A single arginine stood out on this face of the biotin attachment protein, the only positively charged residue in a patch of short strands, prolines and tyrosines. The binder was a nanobody, numbered here sequentially along its chain, as was the target. Structures and binding outcomes alike were computed, and none has been tested by experiment.

The target sequence was: MAEYTVVLPQYGMGMQDGEIVRWLKQPGDVVNEGDTLVEVEAAKTTVEVPSPVSGTLTRIVAEVGETIDVRAPIAIIETA

The starting nanobody was: QVQLVESGGGLVQAGGSLRLSCAASGYTSGLFGMGWFRQAPGKEREGVAAMILATGQPLYADSVKGRFTISRDKGKNTVYLQMDSLKPEDTATYYCAASLLLADEDGGYHWGQGTQVTVSS

Backbone model:
């Protein structure tokens, strides 16, 4: 069993943080690698953040409306 | 570890073009984005262009909009930077960078070794 921490990725020029816009998955949901987990806004750009692994989304760390530093945890996914 | 291999740099006259490429290999699970930064002697490293790999969405610095185009091969972790209408001010070492979704020790971008672009007048 492995636990994976998903972080807010850096993608904008000079980006230091981003705002969680909405979650497309809920705790307990099974996710496949590539499924969209969350929409984030930074650098006047909204992007979809996909799951990096297949597993179960067990925890949402960053809630809608929160501003999160780049590379800070946003979700936990557990695999078999 | 993800490994980034750049190519395509060189010497070119002002107004000319170059195409940079960067291939990501090794551990690429959770690779979110790839892009290019540059650093001229005595200056800070600055972002040039980036692409969100899942969607192909490009992002550009204002100084290169309309002149540079980032693209990727579908199904590969390779991005390209087409640099047109080059100016002497574009002279710099260009670094490929990768952004990852999983927590790691680096805390930011993973970097290539850099390729030199020199634009003569």
């Amino acid at each position: 069993m492995a636990e994976y921490t998903v972080v807010l990725p850096q993608y904008g020029m000079g980006m230091q943080d981003g705002e969680i816009v909405r979650w497309l998955k809920q705790p307990g949901d099974v996710v496949n690698e590539g499924d969209t987990l969350v929409e984030v806004e930074a650098a006047k750009t909204t992007v979809e953040v996909p799951s990096p692994v297949s597993g179960t989304l067990t925890r949402i760390v960053a809630e809608v409306g929160e501003t999160i530093d780049v590379r800070a945890p946003i979700a936990i996914i557990e695999t078999a | 570890q993800v490994q980034l291999v750049e190519s395509g740099g060189g010497l070119v006259q002002a107004g000319g073009s170059l195409r940079l490429s960067c291939a990501a290999s090794g551990y690429t699970s959770g690779l979110f984005g790839m892009g290019w930064f540059r650093q001229a002697p005595g200056k800070e490293r600055e972002g040039v262009a980036a692409m969100i790999l899942a969607t192909g969405q490009p992002l550009y610095a204002d100084s290169v909009k309309g002149r540079f185009t980032i693209s990727r091969d579908k199904g590969k972790n390779t991005v390209y930077l087409q640099m047109d209408s080059l100016k002497p001010e574009d002279t710099a070492t260009y670094y490929c960078a990768a952004s990852l979704l999983l927590a790691d020790e680096d805390g930011g971008y993973h970097w290539g070794q850099g390729t030199q672009v020199t634009v003569s007048s």

At the outset, the binder's CDR3 paired its backbone with target Thr5 and Val7, and reached the arginine, Arg71, through hydrogen bonds and a salt bridge from Asp104. Phe32 in CDR1 lay against target Pro9, Tyr11, Val49 and Pro50, while Ile52 and Leu59 in CDR2 also leaned on Tyr11. Each variant was built on the best design so far, the reference, and compared with it. Every edit was in the nanobody.

The first variant changed isoleucine 52 to valine and leucine 100 to asparagine, and came out behind in the prediction. The shorter Val52 lost its packing on target Tyr11 and only grazed Val47 and Glu48, whereas Asn100 kept the backbone hydrogen bond to Arg71. The lost packing was the likelier cost, although neither edit was tried alone.

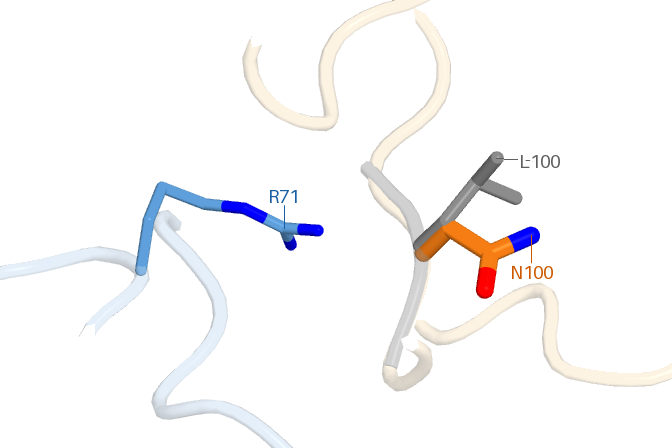
Leucine 100 to asparagine beside target Arg71, with the old side chain gray, the new one orange and target residues blue. Only one of the repeated predictions is pictured each time, with dashes for its possible hydrogen bonds; the text follows the consensus of the predictions, so the two can differ.

Next came glutamine 57 to leucine, leucine 100 to tyrosine, leucine 102 to tyrosine and glycine 107 to glutamate, which together fell far behind in the prediction. Leu102 had rested on target Tyr4 and Pro52, and Leu100 had bonded to Arg71. The variant yielded no reliable bound structure, so the loss could not be traced to any one edit.

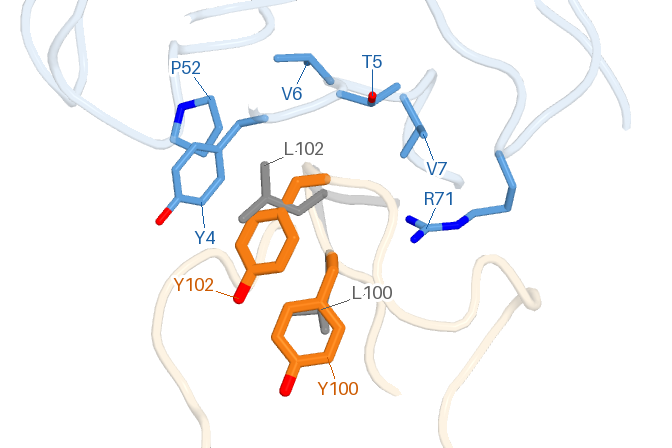
Leucine 102 to tyrosine and leucine 100 to tyrosine, with target Tyr4, Pro52 and Arg71.

With phenylalanine 32 to tyrosine, serine 99 to isoleucine, leucine 101 to proline and alanine 103 to glutamate, the prediction put the design behind. The nanobody shifted, and the backbone bonds to target Val7 and Thr5 disappeared, as did Ser99's bond to Gln10. Proline has no amide hydrogen to donate, so Pro101 may have undone the strand pairing. New contacts with target Glu33 and Gly34 apparently did not compensate.

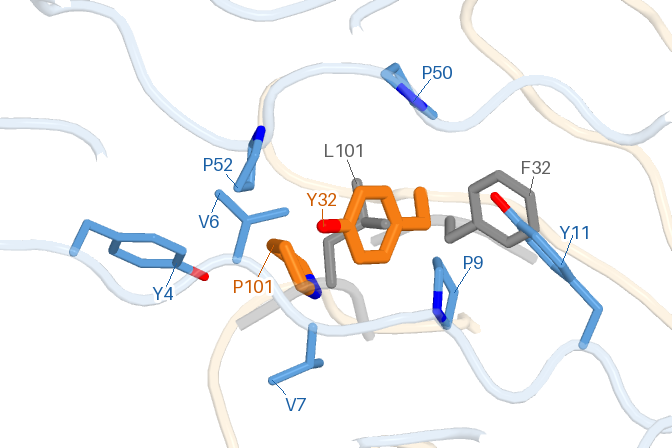
Phenylalanine 32 to tyrosine and leucine 101 to proline, with target Val7, Pro9, Pro50 and Pro52.

Another variant combined phenylalanine 32 to tyrosine, serine 99 to glutamine, leucine 100 to phenylalanine and glycine 107 to aspartate. It came out ahead in the prediction and became the reference. The longer Gln99 kept serine's bond to the target Gln10 backbone, packed against Pro9 and Gln10, and also hydrogen-bonded to Arg71. Tyr32 stayed on Pro9 and Pro50, while binder Gln57 and Tyr109 gained bonds to target Tyr11 and Gln10, respectively. Glutamine's bridging offered a plausible explanation, but the credit belonged to the set.

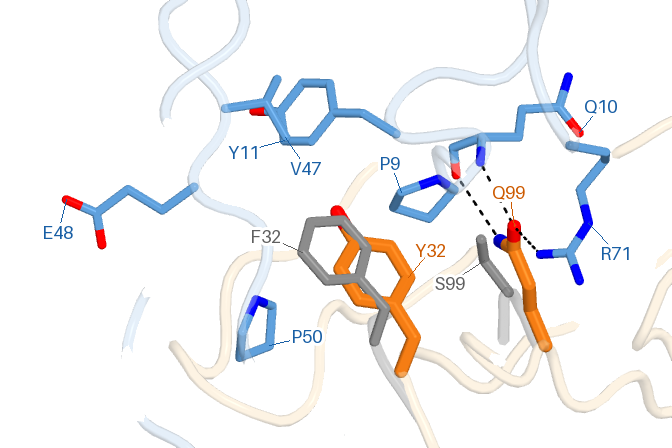
Phenylalanine 32 to tyrosine and serine 99 to glutamine, with target Pro9, Gln10, Pro50 and Arg71.

On its own, leucine 102 to tyrosine moved ahead in the prediction and was carried forward. The ring met the same target residues, Tyr4 and Pro52, perhaps fitting their rings better than leucine had, and binder Tyr109 gained packing on Arg71. This edit had appeared in a group that fared badly, a reminder that a group's result says little about each member.

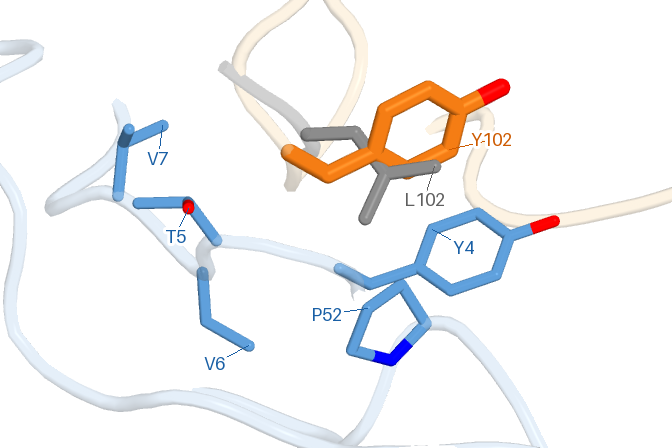
Leucine 102 to tyrosine, with target Tyr4 and Pro52.

Reverting aspartate 107 to glycine left the prediction about level, and the reference stood. Asp107 had bonded to target Arg71 through its backbone, whereas glycine only brushed it. Neither that bond nor the negative charge seemed to matter much.

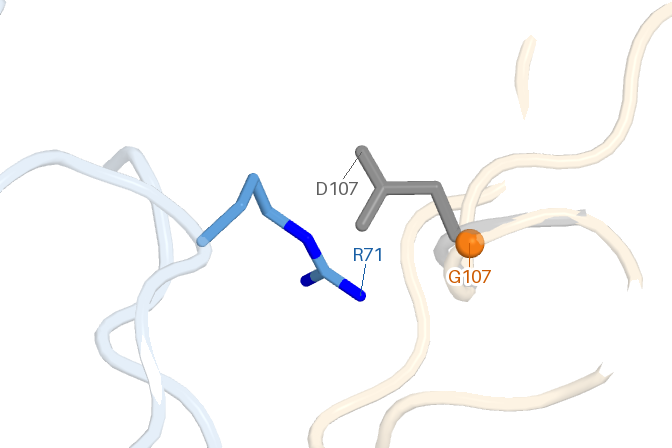
Aspartate 107 to glycine, beside target Arg71.

Changing glutamine 99 to lysine put the design far behind in the prediction, with no dependable pose. Glutamine had linked target Gln10 and Arg71. Lysine cannot accept a hydrogen bond from arginine, and its positive charge would probably have been repelled.

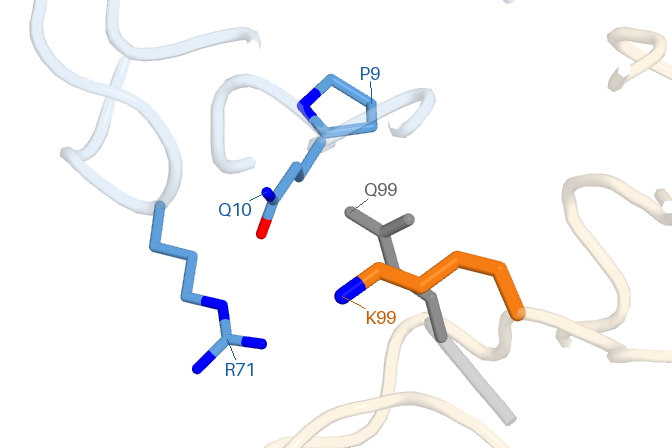
Glutamine 99 to lysine, with target Pro9, Gln10 and Arg71.

Tyrosine 32 to glutamate also finished far behind in the prediction, and the complex could not be placed with confidence. The ring had covered target Pro9, a nonpolar surface that presumably offered a carboxylate nothing in exchange for shedding its water.

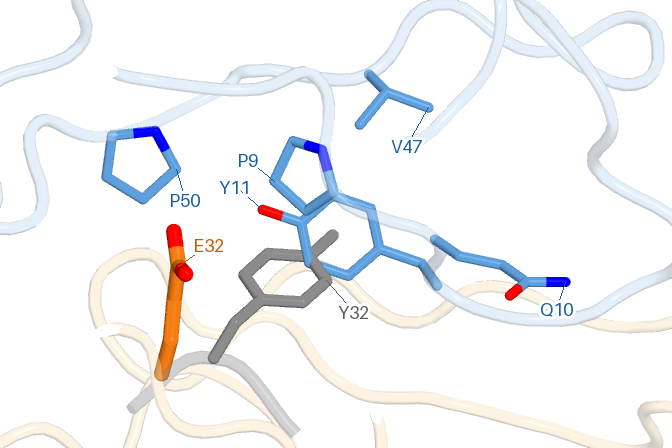
Tyrosine 32 to glutamate, with target Pro9, Tyr11 and Pro50.

Glycine 30 to alanine, paired with tyrosine 32 to tryptophan, landed behind the reference in the prediction. Trp32 reached further, adding target Tyr11, Val47, Pro50 and a bond to the Gln10 backbone. But although Ala30 packed on target Pro52, the hydrogen bonds from binder positions 29 and 30 to that proline were lost, along with Tyr102's packing on it. Either edit might have displaced CDR1.

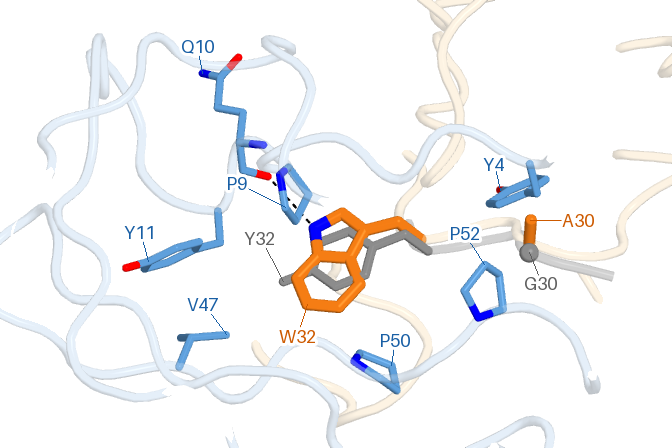
Tyrosine 32 to tryptophan and glycine 30 to alanine, with target Pro9, Tyr11, Pro50 and Pro52.

For glycine 108 to tyrosine, the prediction came out far behind. Where glycine had scarcely met the target, the ring packed on Gln10 and Arg71 and bonded to the Gln10 backbone. Meanwhile binder Gln99 and Tyr109 both lost hold of Arg71, suggesting that the new bulk crowded out more useful contacts.

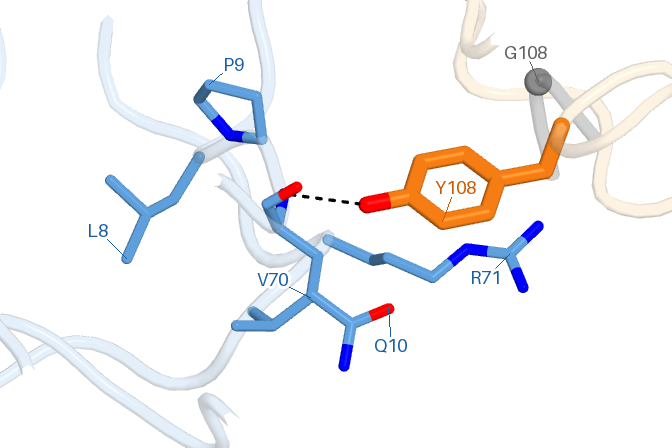
Glycine 108 to tyrosine, with target Gln10 and Arg71.

A variant carrying glycine 30 to lysine, isoleucine 52 to leucine, phenylalanine 100 to aspartate and tyrosine 102 to arginine trailed far behind in the prediction. No credible pose emerged. The original residues had engaged target Pro52, Tyr11, Arg71 and Tyr4. Placing charges beside Pro52 may have been costly, but the edits could not be separated.

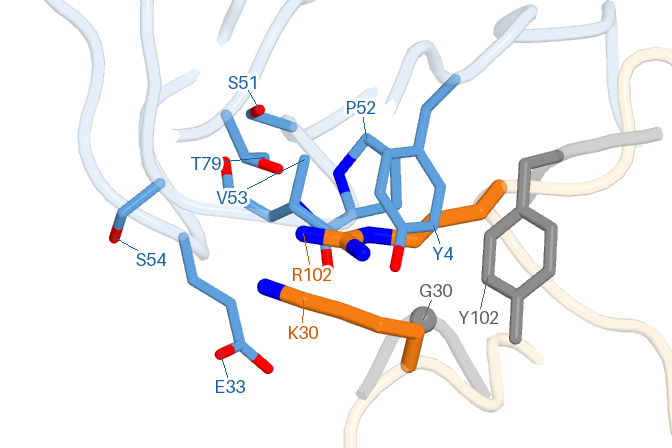
Tyrosine 102 to arginine and glycine 30 to lysine, laid onto the earlier design's pose, with target Tyr4, Glu33 and Pro52.

Aspartate 107 to tryptophan came out behind in the prediction. The backbone bond to target Arg71 gave way to a glancing contact. Glycine had lost that bond without penalty, so the large ring itself was the likelier problem, though the contacts did not show why.

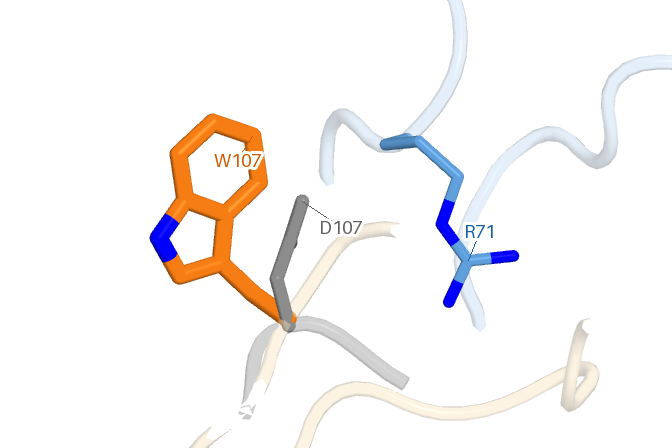
Aspartate 107 to tryptophan, beside target Arg71.

Together, glycine 33 to threonine and alanine 50 to phenylalanine pulled ahead in the prediction, giving a new reference. In CDR2, Ala50 had hardly reached target Met13, while Phe50 packed against it, a natural pairing of an aromatic ring with a flexible, nonpolar side chain. Thr33 merely skimmed Gln10. The contacts pointed to phenylalanine, without isolating its effect.

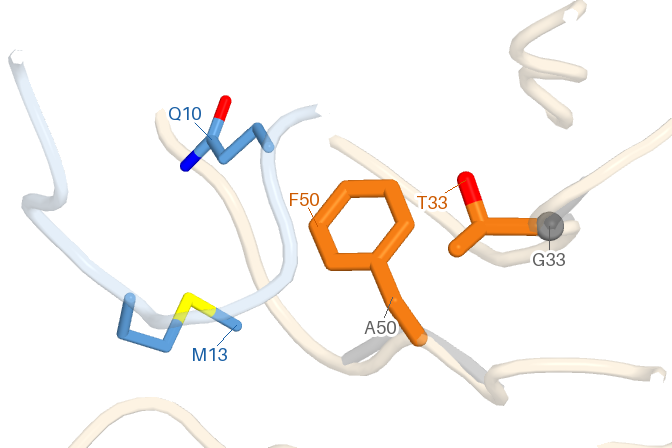
Alanine 50 to phenylalanine and glycine 33 to threonine, with target Gln10 and Met13.

Then came tyrosine 32 to phenylalanine, tyrosine 102 to histidine, glycine 108 to threonine and tyrosine 109 to tryptophan. This variant dropped far behind in the prediction and had no trustworthy pose. The edits touched the packing on target Pro9, Tyr4 and Pro52 as well as the crowded region around Gln10 and Arg71, leaving the cause unresolved.

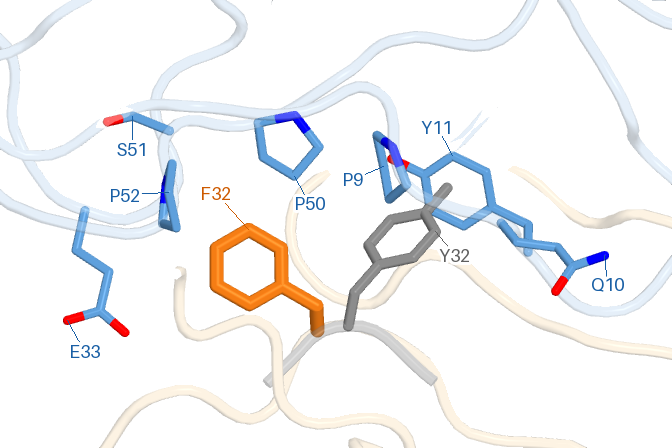
Tyrosine 32 to phenylalanine, with target Pro9, Tyr11 and Pro50.

Combining tyrosine 32 to phenylalanine, leucine 59 to methionine, tyrosine 102 to phenylalanine and aspartate 107 to proline likewise left the design far behind in the prediction. Both phenylalanines still packed well, and Pro107 met target Val7 and Arg71, but the nanobody moved. Met59 let go of Tyr11, binder positions 99, 100, 102 and 107 lost their bonds to Arg71, and Ser29 lost its bond to Pro52. Extra nonpolar contact seemed a poor substitute for that polar network.

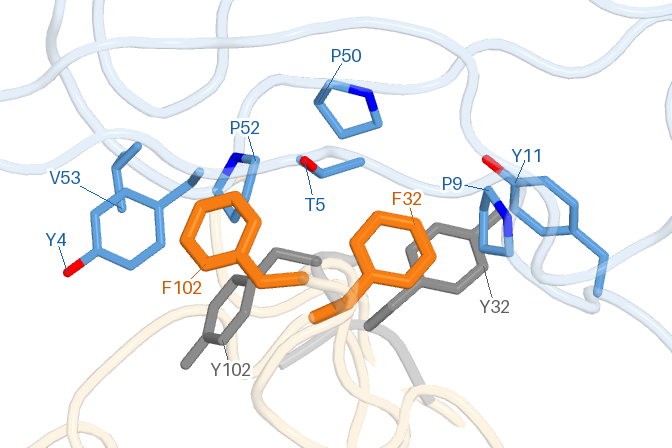
Tyrosine 102 to phenylalanine and tyrosine 32 to phenylalanine, with target Tyr4, Pro9, Pro52 and Val53.

Tried on this newer reference, aspartate 107 to glycine again drew roughly level in the prediction, and aspartate stayed. This time glycine retained the backbone bond to target Arg71, further evidence that the side chain contributed little.

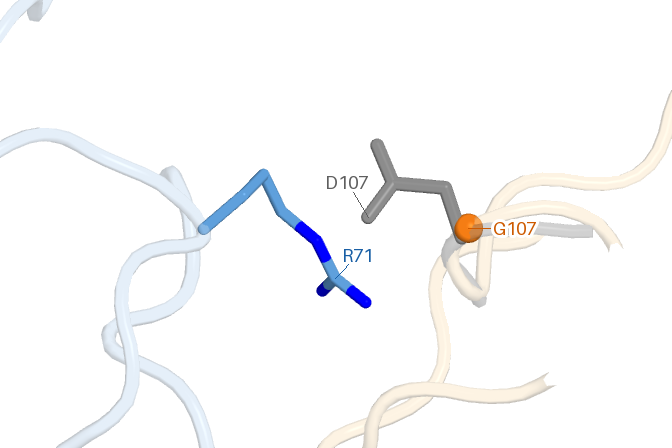
Aspartate 107 to glycine, next to target Arg71.

Leucine 59 to lysine came out ahead in the prediction and was kept. Lysine preserved the packing on target Tyr11 and added a hydrogen bond to it. Binder Gln57 bonded to Tyr11 as well, although Tyr32 lost contact with it. A long nonpolar stem with a polar tip plausibly suited both the tyrosine's ring and its hydroxyl.

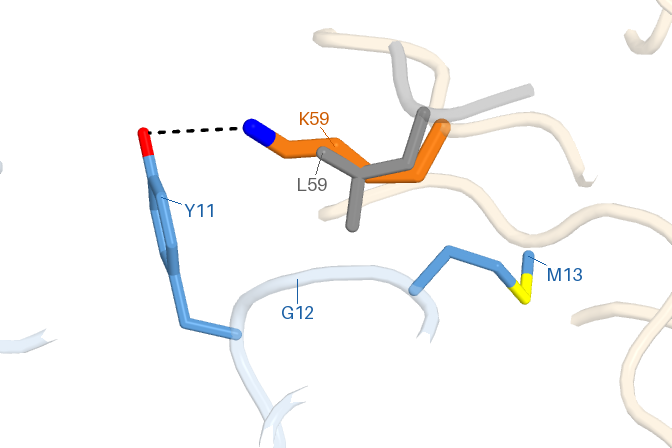
Leucine 59 to lysine, with target Tyr11, Gly12 and Met13.

That variant was the best overall, far ahead of the starting design in the prediction and with a confidently modeled interface. It carried Tyr32, Thr33, Phe50, Lys59, Gln99, Phe100, Tyr102 and Asp107.

Its sequence was: QVQLVESGGGLVQAGGSLRLSCAASGYTSGLYTMGWFRQAPGKEREGVAFMILATGQPKYADSVKGRFTISRDKGKNTVYLQMDSLKPEDTATYYCAAQFLYADEDDGYHWGQGTQVTVSS

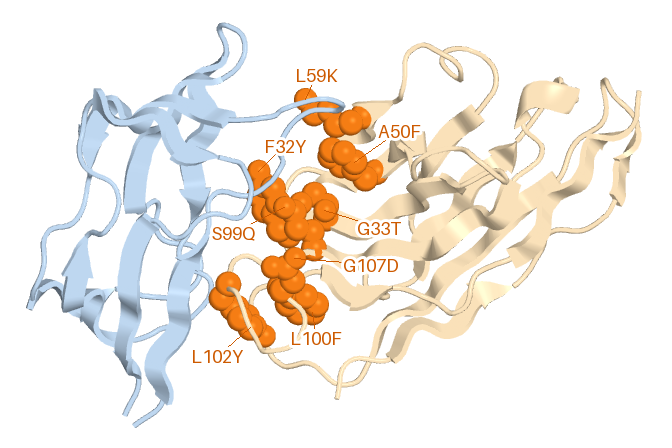
The final complex, with the target pale blue, the binder pale orange and side chains that differ from the start as orange spheres.

So what did this target want from a binder? The predictions favored a CDR3 whose backbone at 101 and 103 paired with target Val7 and Thr5, with tyrosine at 102 against Tyr4 and Pro52. Around target Gln10 and Arg71, they favored neutral hydrogen-bonding partners, Gln99 and Tyr109, with glycine at 108 leaving them room. Target Pro9 suited an aromatic ring at binder position 32, and the loop from Tyr11 to Met13 suited Phe50, Ile52 and the polar tips of Gln57 and Lys59. Position 107 accepted glycine or aspartate about equally.

The predictions argued against lysine at 99, glutamate at 32 and large rings at 107 or 108. Less certainly, since those edits came in groups, they disfavored proline in CDR3 and replacing Gly30. Added contacts tended to disappoint when they came at the expense of the hydrogen bonds to target Arg71 or Pro52.